# An antibody Fv against Staphylococcus aureus SaurJH9_1481

A leucine set in a loop, between an aspartate and an alanine, marks this site on the UPF0346 protein SaurJH9_1481 from Staphylococcus aureus. All structures and binding effects described here were computed, not measured.

Target sequence: MKNYSFYQFVMTVRGRHDDKGRLAEEIFDDLAFPKHDDDFNILSDYIETHGDFTLPMSVFDDLYEEYTEWLKF

Starting design: VH: QVQLVQSGAEVKKPGASVKVSCKGSGYTFTKSLIHWVRQAPGQRLEWIGEIYAKDGRTRYNQKFKGRVTLTVDISASTAYMELSSLRSEDTAVYYCARIESKIQVIHIWGQGTLVTVSS VL: DVVMTQSPLSLPVTPGEPASISCRSSQSLVLNEDLIFLNWYLQKPGQSPQLLIYGASNRASGVPDRFSGSGSGTDFTLKISRVEAEDVGVYYCMQDFYEVYTFGQGTKVEIK

A model of the two together, with the target as the first chain:
């Protein structure tokens, strides 16, 4: 069982050649991203209210689901 | 050149408060994450907290939560750390520092502000 | 909080000789093989800390290549291949992996 933040998971997603990889780069480029918050609603609200993110929220939703599965292993 | 310039040394009595300023230059202040770190005489460096300049969002070391308040004044490109209910063990040099965006690590440090708490 | 433990705490050196500083963390600082959250700082006399090494082994911009970092898991090492007079000061390891960032006690390097 992993006990890592969403941000830490995202660091392992950087470099992928898809929308998840692109969102991961946008998250990394954002110095203020909540690196130690795991709550879906907090992270969703953050991405929706900060104008530097260009990917659809569905990409975040899919990435967060992958994160929750990643924590199981 | 990126710089962080802090306010001057302070002498305070126990129970008082101190507010240290940290003025940034050479970068876009609103896109900065400012950390605060202190060093008591002969002790290791100790992380206090962080503040994001654009929206004022903060994160604190629980050791200081309730006594420390981090704020920013965007128009002055200045971050502030206020520590209340001062005790003699709060005597330390207080630093502000910022993250280097390319590596996401604390890199640029202010010159430090000595705060002395004595009766 | 993650405890960072350095050894030695005092390191007198002769210029031109190598120096080695150990840092151990109470918990792993490794997310995966490529992502390690251990940094080294130098605080020269009368100065604020300056970044030397990040991610265990990467030299910060402008840091001479006589400085090198290595390690993984909980055990890390900073090496200076040939100590110079301007290298005197206190060296700190620091972790930025967990919620509360923590520093080692420091290793004072001085000319004997």
């Amino acid at each position: 069982m992993k006990n890592y933040s969403f941000y830490q998971f995202v660091m392992t997603v950087r470099g992928r050649h898809d929308d998840k990889g692109r969102l991961a780069e946008e998250i990394f480029d954002d110095l203020a991203f909540p690196k130690h918050d795991d709550d879906f609603n907090i992270l969703s609200d953050y991405i929706e209210t900060h104008g530097d993110f260009t990917l659809p929220m569905s990409v975040f939703d899919d990435l967060y689901e992958e994160y929750t599965e990643w924590l199981k292993f | 050149q990126v710089q962080l310039v802090q306010s001057g040394a302070e002498v305070k009595k126990p129970g008082a408060s101190v507010k240290v300023s940290c003025k940034g230059s050479g970068y876009t202040f609103t896109k900065s994450l400012i950390h605060w770190v202190r060093q008591a005489p002969g002790q290791r460096l100790e992380w206090i907290g962080e503040i994001y300049a654009k929206d004022g969002r903060t994160r604190y070391n629980q050791k200081f939560k309730g006594r420390v308040t981090l704020t920013v004044d965007i128009s002055a490109s200045t971050a502030y750390m206020e520590l209340s209910s001062l005790r003699s063990e709060d005597t330390a040099v207080y630093y502000c520092a910022r993250i280097e965006s390319k590596i996401q690590v604390i890199h640029i440090w202010g010159q430090g502000t000595l705060v002395t708490v004595s009766s | 909080d993650v405890v960072m433990t350095q050894s030695p705490l005092s390191l007198p050196v002769t210029p031109g000789e190598p120096a080695s500083i150990s840092c151990r963390s109470s918990q792993s600082l490794v997310l995966n093989e490529d992502l390690i959250f251990l940094n080294w700082y130098l605080q020269k006399p009368g100065q604020s800390p300056q970044l030397l090494i990040y991610g265990a082994s990467n030299r910060a911009s402008g840091v001479p290549d006589r400085f090198s970092g290595s390690g993984s898991g909980t055990d890390f090492t900073l090496k200076i291949s040939r100590v110079e007079a301007e290298d005197v000061g206190v060296y700190y390891c620091m972790q930025d992996f967990y919620e509360v960032y923590t520093f080692g006690q420091g290793t004072k390097v001085e000319i004997k």

The prefixes H: and L: mark the binder's heavy and light chains, each numbered sequentially; target residues carry no prefix.

Initially, H:Ile99 and H:Ser101 in CDR-H3 rested against that leucine, Leu31, while H:Gln104 engaged Phe28 and Lys35, and CDR-H2 covered Ala32. The light chain lay across Tyr4 and the helical residues Gln8, Met11 and Thr12. Both chains reached His36. This was the first working design.

## 1. H:Lys31→Ser

With H:Lys31→Ser in place, the binder was predicted to match the working design. Either side chain at this CDR-H1 position only grazed Leu31, so there was apparently little to lose. The lysine stayed.

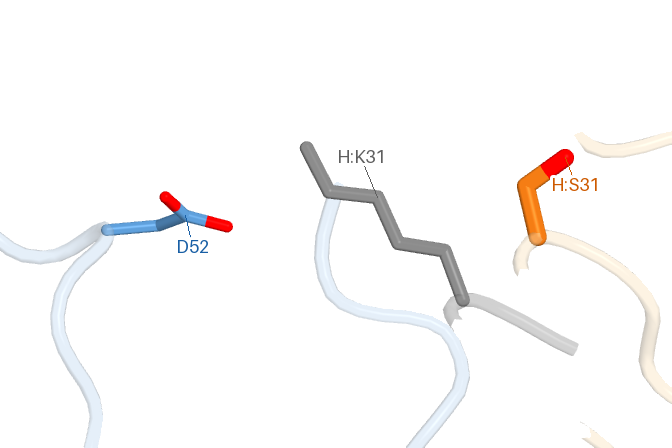
H:Lys31→Ser near Asp52, with the old side chain gray, the new one orange and the target blue. Here and below, any dashes link polar atoms that lie close in one sampled model; the text counts only contacts that most of the models share.

## 2. H:Leu33→Val, H:Tyr52→Gln, H:Lys102→Val, L:Glu99→Thr

Once these substitutions were introduced, the design became a weaker predicted binder, and they were dropped. In CDR-L3, the shorter L:Thr99 largely lost the glutamate's contact with His36, and H:Arg57 lost its hydrogen bond to the Ala32 backbone. H:Gln52 still met Ala32, and both valines were peripheral. The losses may have outweighed new hydrogen bonds to His36 and Tyr7.

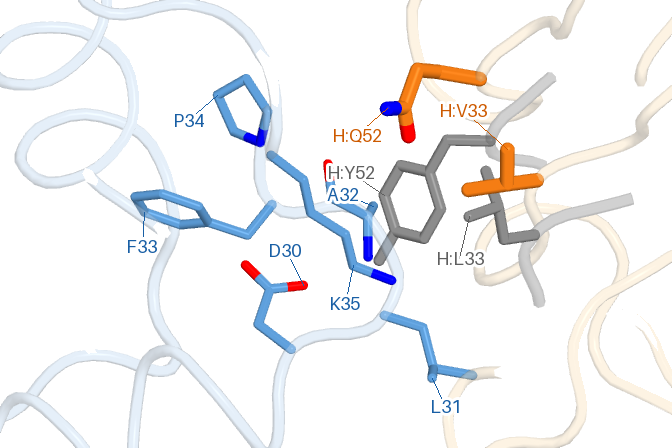
H:Tyr52→Gln and H:Leu33→Val beside the loop from Asp30 to Lys35.

## 3. H:Tyr52→Phe, H:Ile99→Val

Versus the working design, this pair bound about equally well in the model and was not kept. Lacking the hydroxyl, H:Phe52 touched Leu31 as well as Ala32, while the smaller H:Val99 drew back from Leu31. These hydrophobic gains and losses may have cancelled.

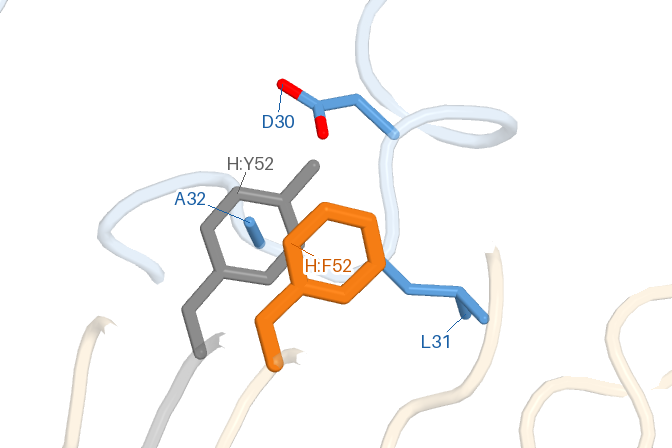
H:Tyr52→Phe beside Asp30, Leu31 and Ala32.

## 4. H:Tyr52→Phe, H:Ser101→Ala, H:Gln104→Asn

The computed effect of this combination was neutral, leaving the working design unchanged. H:Phe52 again reached Leu31, and H:Ala101 preserved serine's contact there, suggesting that the contact needed no hydroxyl. The shorter H:Asn104 traded a hydrogen bond to the Phe28 backbone for one to Tyr7.

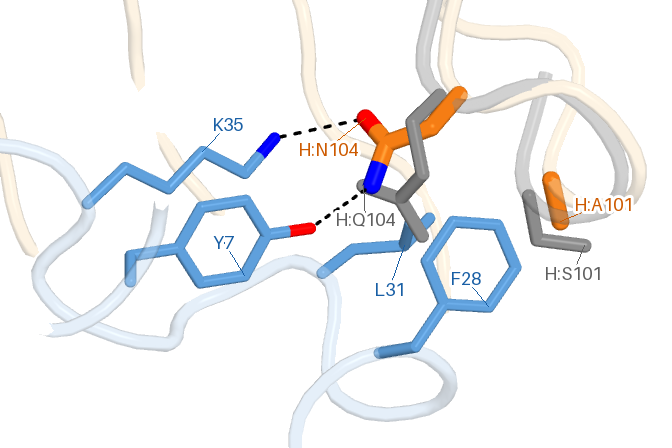
H:Gln104→Asn and H:Ser101→Ala with Tyr7, Phe28, Leu31 and Lys35.

## 5. L:Phe97→Tyr

With L:Phe97→Tyr in place, the binder was predicted to fall far short of the working design and was rejected. This CDR-L3 phenylalanine had lain against Tyr4 and Gln8, its backbone hydrogen-bonded to Gln8. The variant could not be placed reliably on the target, so a crowded or buried hydroxyl is only a possible explanation.

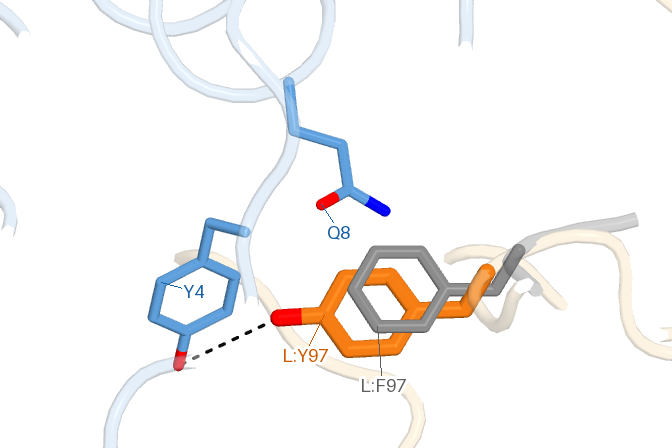
L:Phe97→Tyr beside Tyr4 and Gln8.

## 6. H:Thr28→Asn, H:Tyr52→Phe, H:Asp55→Asn, L:Asn32→Thr

Once these substitutions were made, the variant became a tighter predicted binder and the new working design. H:Phe52 added contact with Leu31, as it had in earlier neutral variants. H:Asn55 removed a negative charge near His50, L:Thr32 only brushed Thr12, and H:Asn28 had no lasting contact. The contacts did not clearly explain the gain.

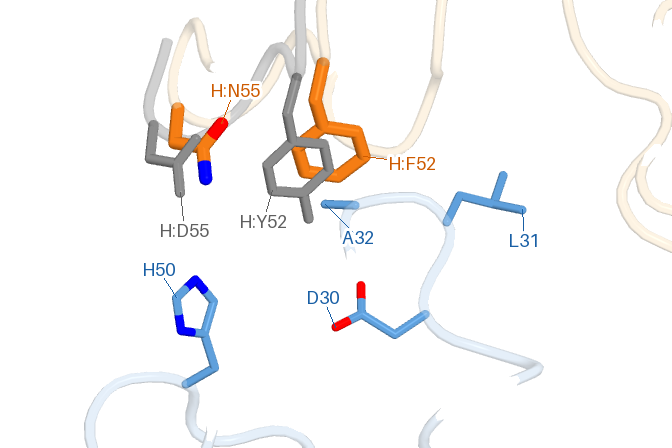
H:Tyr52→Phe and H:Asp55→Asn with Asp30, Leu31, Ala32 and His50.

## 7. H:Gln104→Asn, H:His107→Asp

Versus the working design, this CDR-H3 pair was computed to bind better and was carried forward. H:Asn104 stayed against Phe28 and again switched a hydrogen bond to Tyr7. Neither residue at H:107 held any lasting contact, so a contribution there would presumably be indirect, through charge or loop shape.

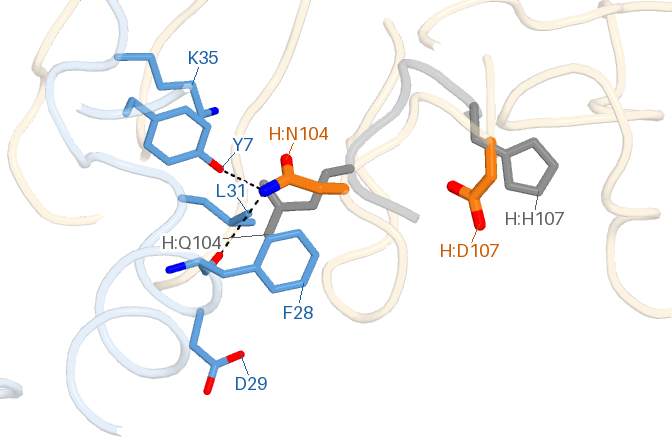
H:Gln104→Asn and H:His107→Asp with Tyr7, Phe28 and neighboring target residues.

## 8. H:Ser101→Lys, L:Thr32→Asn

The predicted effect of these substitutions was neutral, and neither was kept. The long H:Lys101 met Asp29 instead of Leu31, while L:Asn32 loosened the contact that threonine had by now made with Thr12. A new salt bridge between H:Lys31 and Asp52 may have compensated.

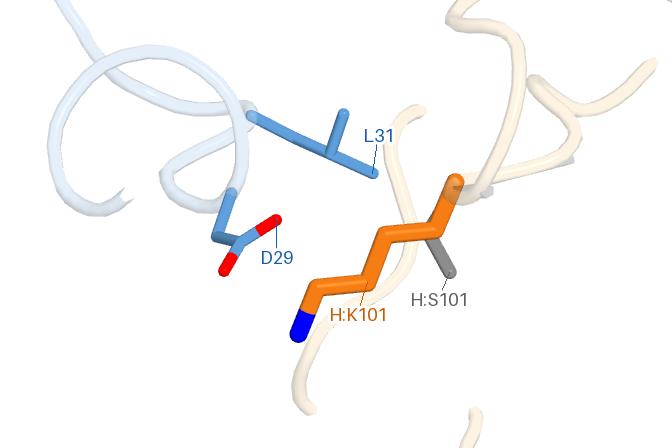
H:Ser101→Lys beside Asp29 and Leu31.

## 9. H:Phe52→Tyr, H:Asn104→Gln

With both reversions in place, the modelled binder appeared to match the working design, which was retained. H:Tyr52 covered Leu31 and Ala32 as phenylalanine had, and H:Gln104 hydrogen-bonded to both Tyr7 and the Phe28 backbone. This hinted that the earlier gains owed something to the accompanying substitutions.

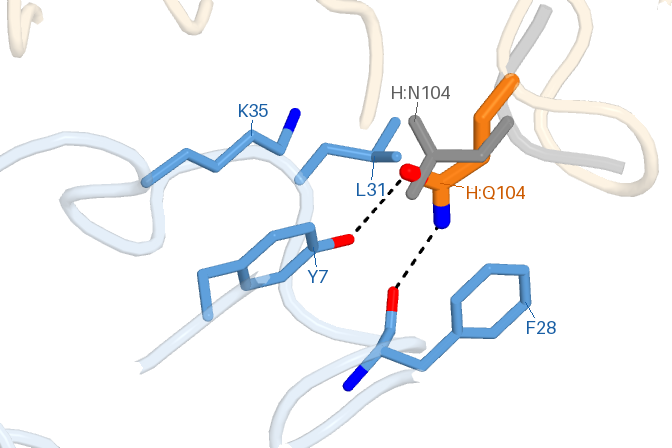
H:Asn104→Gln with Tyr7, Phe28, Leu31 and Lys35.

## 10. H:Thr30→Ala, H:Ile99→Val, L:Leu35→Ile

Once these changes were introduced, predicted binding became slightly tighter, and all were adopted. H:Val99 maintained contact with Leu31 this time, L:Ile35 in CDR-L1 kept Met11 but released Thr12, and H:Ala30 lay outside the interface. H:Asn104 gained a hydrogen bond to Lys35, a possible source of the small benefit.

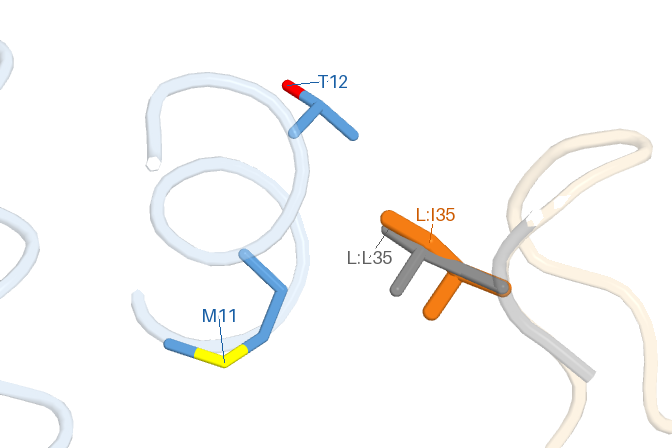
L:Leu35→Ile beside Met11 and Thr12.

## 11. H:Phe52→Ser

Versus the working design, H:Phe52→Ser was predicted to bind better and was kept. Serine gave up Leu31 but retained Ala32, while nearby H:Lys54 settled against Ala32 and formed a salt bridge with Asp30. Removing the ring plausibly let the lysine approach this acidic part of the loop.

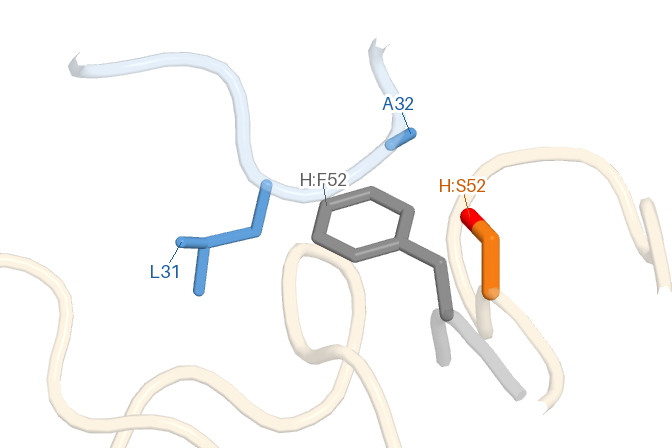
H:Phe52→Ser beside Leu31 and Ala32.

## 12. H:Arg57→Phe, H:Lys102→Ile, L:Val30→Phe, L:Glu99→Gln

The computed effect of this set was negative, and it was discarded. H:Phe57 lay against Tyr46 and His50, whereas arginine had only skimmed the target. H:Ile102 and L:Phe30 remained marginal, and L:Gln99 kept His36. However, H:Lys54 left Ala32 and H:Ser101 left Leu31, so the new aromatic contacts may have come at the expense of the loop.

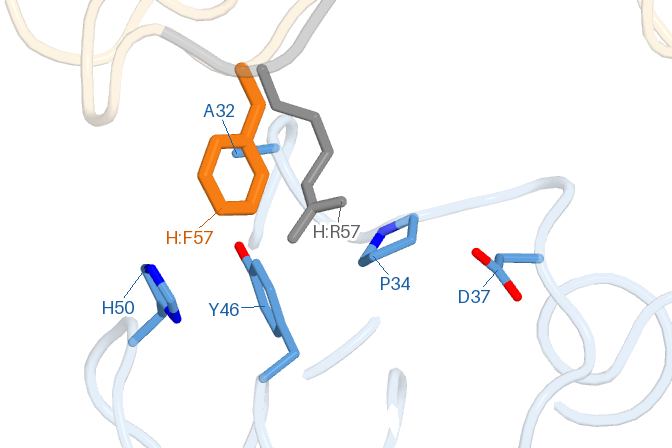
H:Arg57→Phe with Ala32, Pro34, Asp37, Tyr46 and His50.

## 13. L:Ile35→Asp

With L:Ile35→Asp in place, the binder was predicted to underperform the working design by a wide margin, so isoleucine stayed. Aspartate all but lost contact with Met11. A carboxylate is costly to strip of water and was probably a poor partner for the nonpolar methionine.

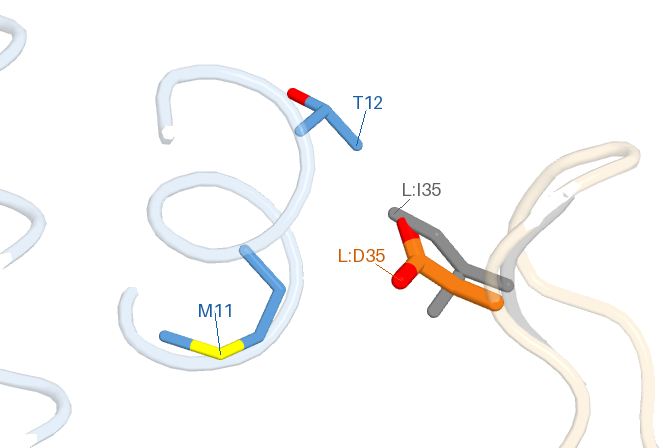
L:Ile35→Asp beside Met11 and Thr12.

## 14. L:Ile35→Trp

Once L:Ile35→Trp was introduced, the design became a far weaker binder in the model, and isoleucine again stayed. Tryptophan touched Met11 and Arg14 and hydrogen-bonded to the Met11 backbone, yet H:Lys54 lost Ala32 and H:Ser101 lost Leu31. Its bulk may have shifted the whole Fv, a reminder that extra local contacts need not improve an interface.

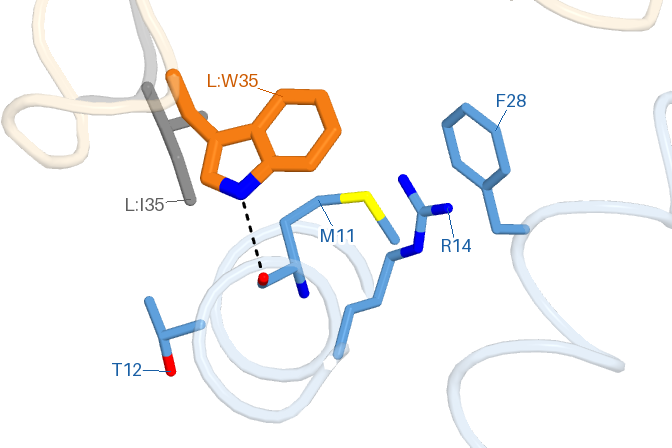
L:Ile35→Trp with Met11, Thr12, Arg14 and Phe28.

## 15. L:Tyr98→Lys

Versus the working design, L:Tyr98→Lys was expected to bind about equally well and was not adopted. Tyrosine had merely brushed His36, and lysine brushed His36 and Asn3, consistent with a tolerant position at the rim.

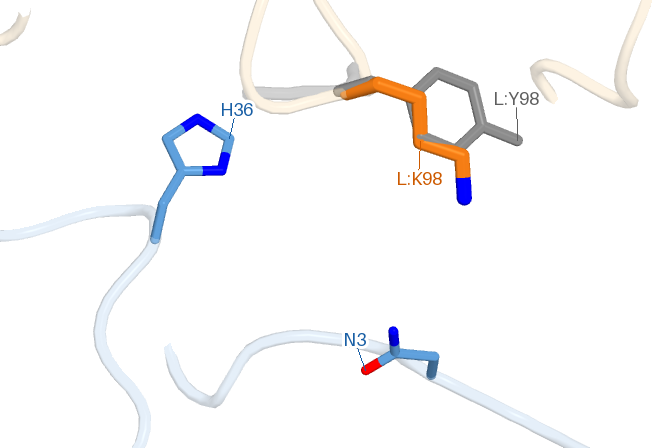
L:Tyr98→Lys near Asn3 and His36.

## 16. H:Val99→Ala, H:Asn104→Gln, L:Tyr98→Phe

The predicted effect of this combination was strongly negative, and it was rejected. H:Ala99 scarcely reached Leu31, which H:Leu33 and H:Ser101 also released. H:Gln104 touched Leu31 but lost the hydrogen bonds to Tyr7 and Lys35, while L:Phe98 stayed peripheral. Since glutamine had been tolerated earlier, thinner packing around Leu31 was the likelier cause, though it was not isolated.

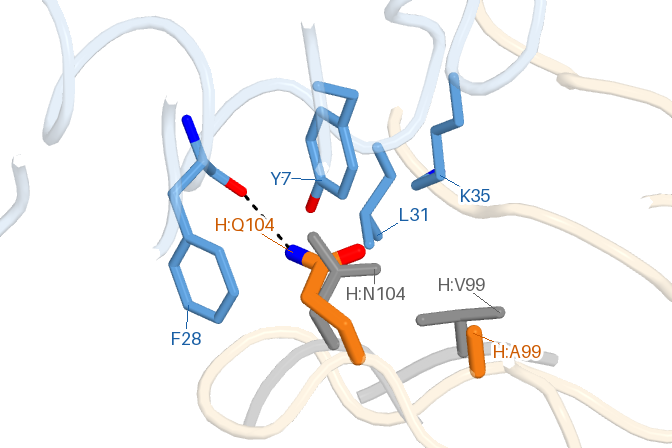
H:Asn104→Gln and H:Val99→Ala with Tyr7, Phe28, Leu31 and Lys35.

## 17. H:Ala30→Thr, H:Asp107→His, L:Asp96→Glu

With these substitutions in place, the modelled binder appeared to underperform the working design, and none was kept. These positions had no lasting target contacts before or after, so contacts did not explain the decline. It fitted an indirect role for H:Asp107 without proving one.

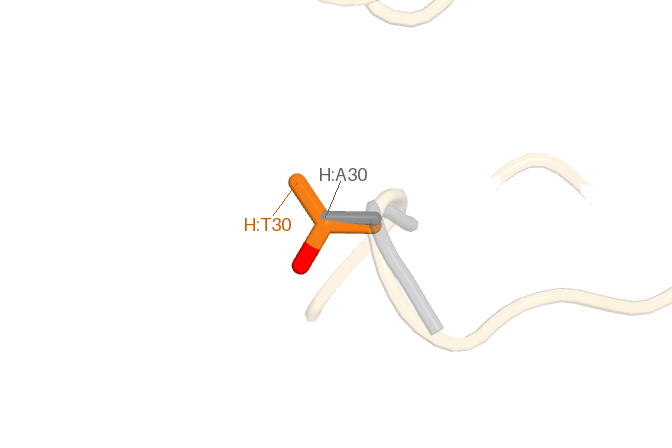
H:Ala30→Thr, with no target residue close enough to be drawn.

## What this target wants from a binder

The best design was variant 11, predicted to bind far better than the start. It carried H:Thr28→Asn, H:Thr30→Ala, H:Tyr52→Ser, H:Asp55→Asn, H:Ile99→Val, H:Gln104→Asn, H:His107→Asp, L:Asn32→Thr and L:Leu35→Ile.

Final design: VH: QVQLVQSGAEVKKPGASVKVSCKGSGYNFAKSLIHWVRQAPGQRLEWIGEISAKNGRTRYNQKFKGRVTLTVDISASTAYMELSSLRSEDTAVYYCARVESKINVIDIWGQGTLVTVSS VL: DVVMTQSPLSLPVTPGEPASISCRSSQSLVLTEDIIFLNWYLQKPGQSPQLLIYGASNRASGVPDRFSGSGSGTDFTLKISRVEAEDVGVYYCMQDFYEVYTFGQGTKVEIK

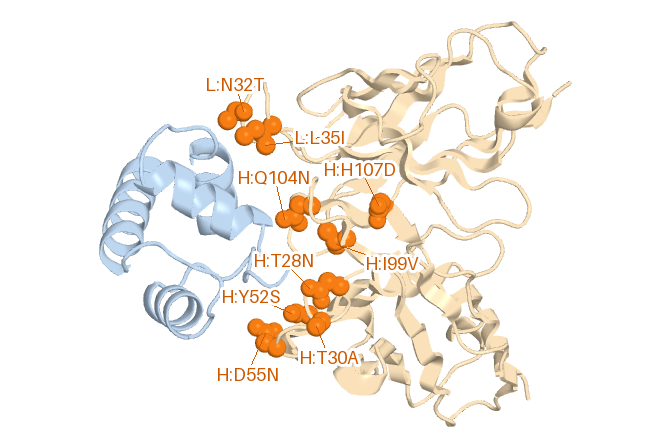
The final complex, with the target pale blue, the binder pale orange and side chains that differ from the start as orange spheres.

The predictions favored enclosing Leu31 with branched nonpolar side chains, H:Leu33 and H:Val99, alongside H:Ser101. An amide at H:104 suited Tyr7, Phe28 and Lys35. A small serine at H:52 was preferred to phenylalanine beside Ala32, with H:Lys54 pairing with Asp30 and Asp52. H:Lys31 also paired with Asp52, and H:Asn55 hydrogen-bonded to His50.

On the light chain, the predictions favored phenylalanine at L:97 against Tyr4 and Gln8, and a medium-sized aliphatic residue at L:35 against Met11. L:Leu31 covered Tyr4, Gln8 and Thr12, while L:Glu99 joined H:Arg59 at His36.

The clearest predicted liabilities were tyrosine at L:97 and aspartate or tryptophan at L:35. Shrinking H:99 to alanine and adding hydrophobic bulk at the rim also looked unfavorable, although both were tested only alongside other changes.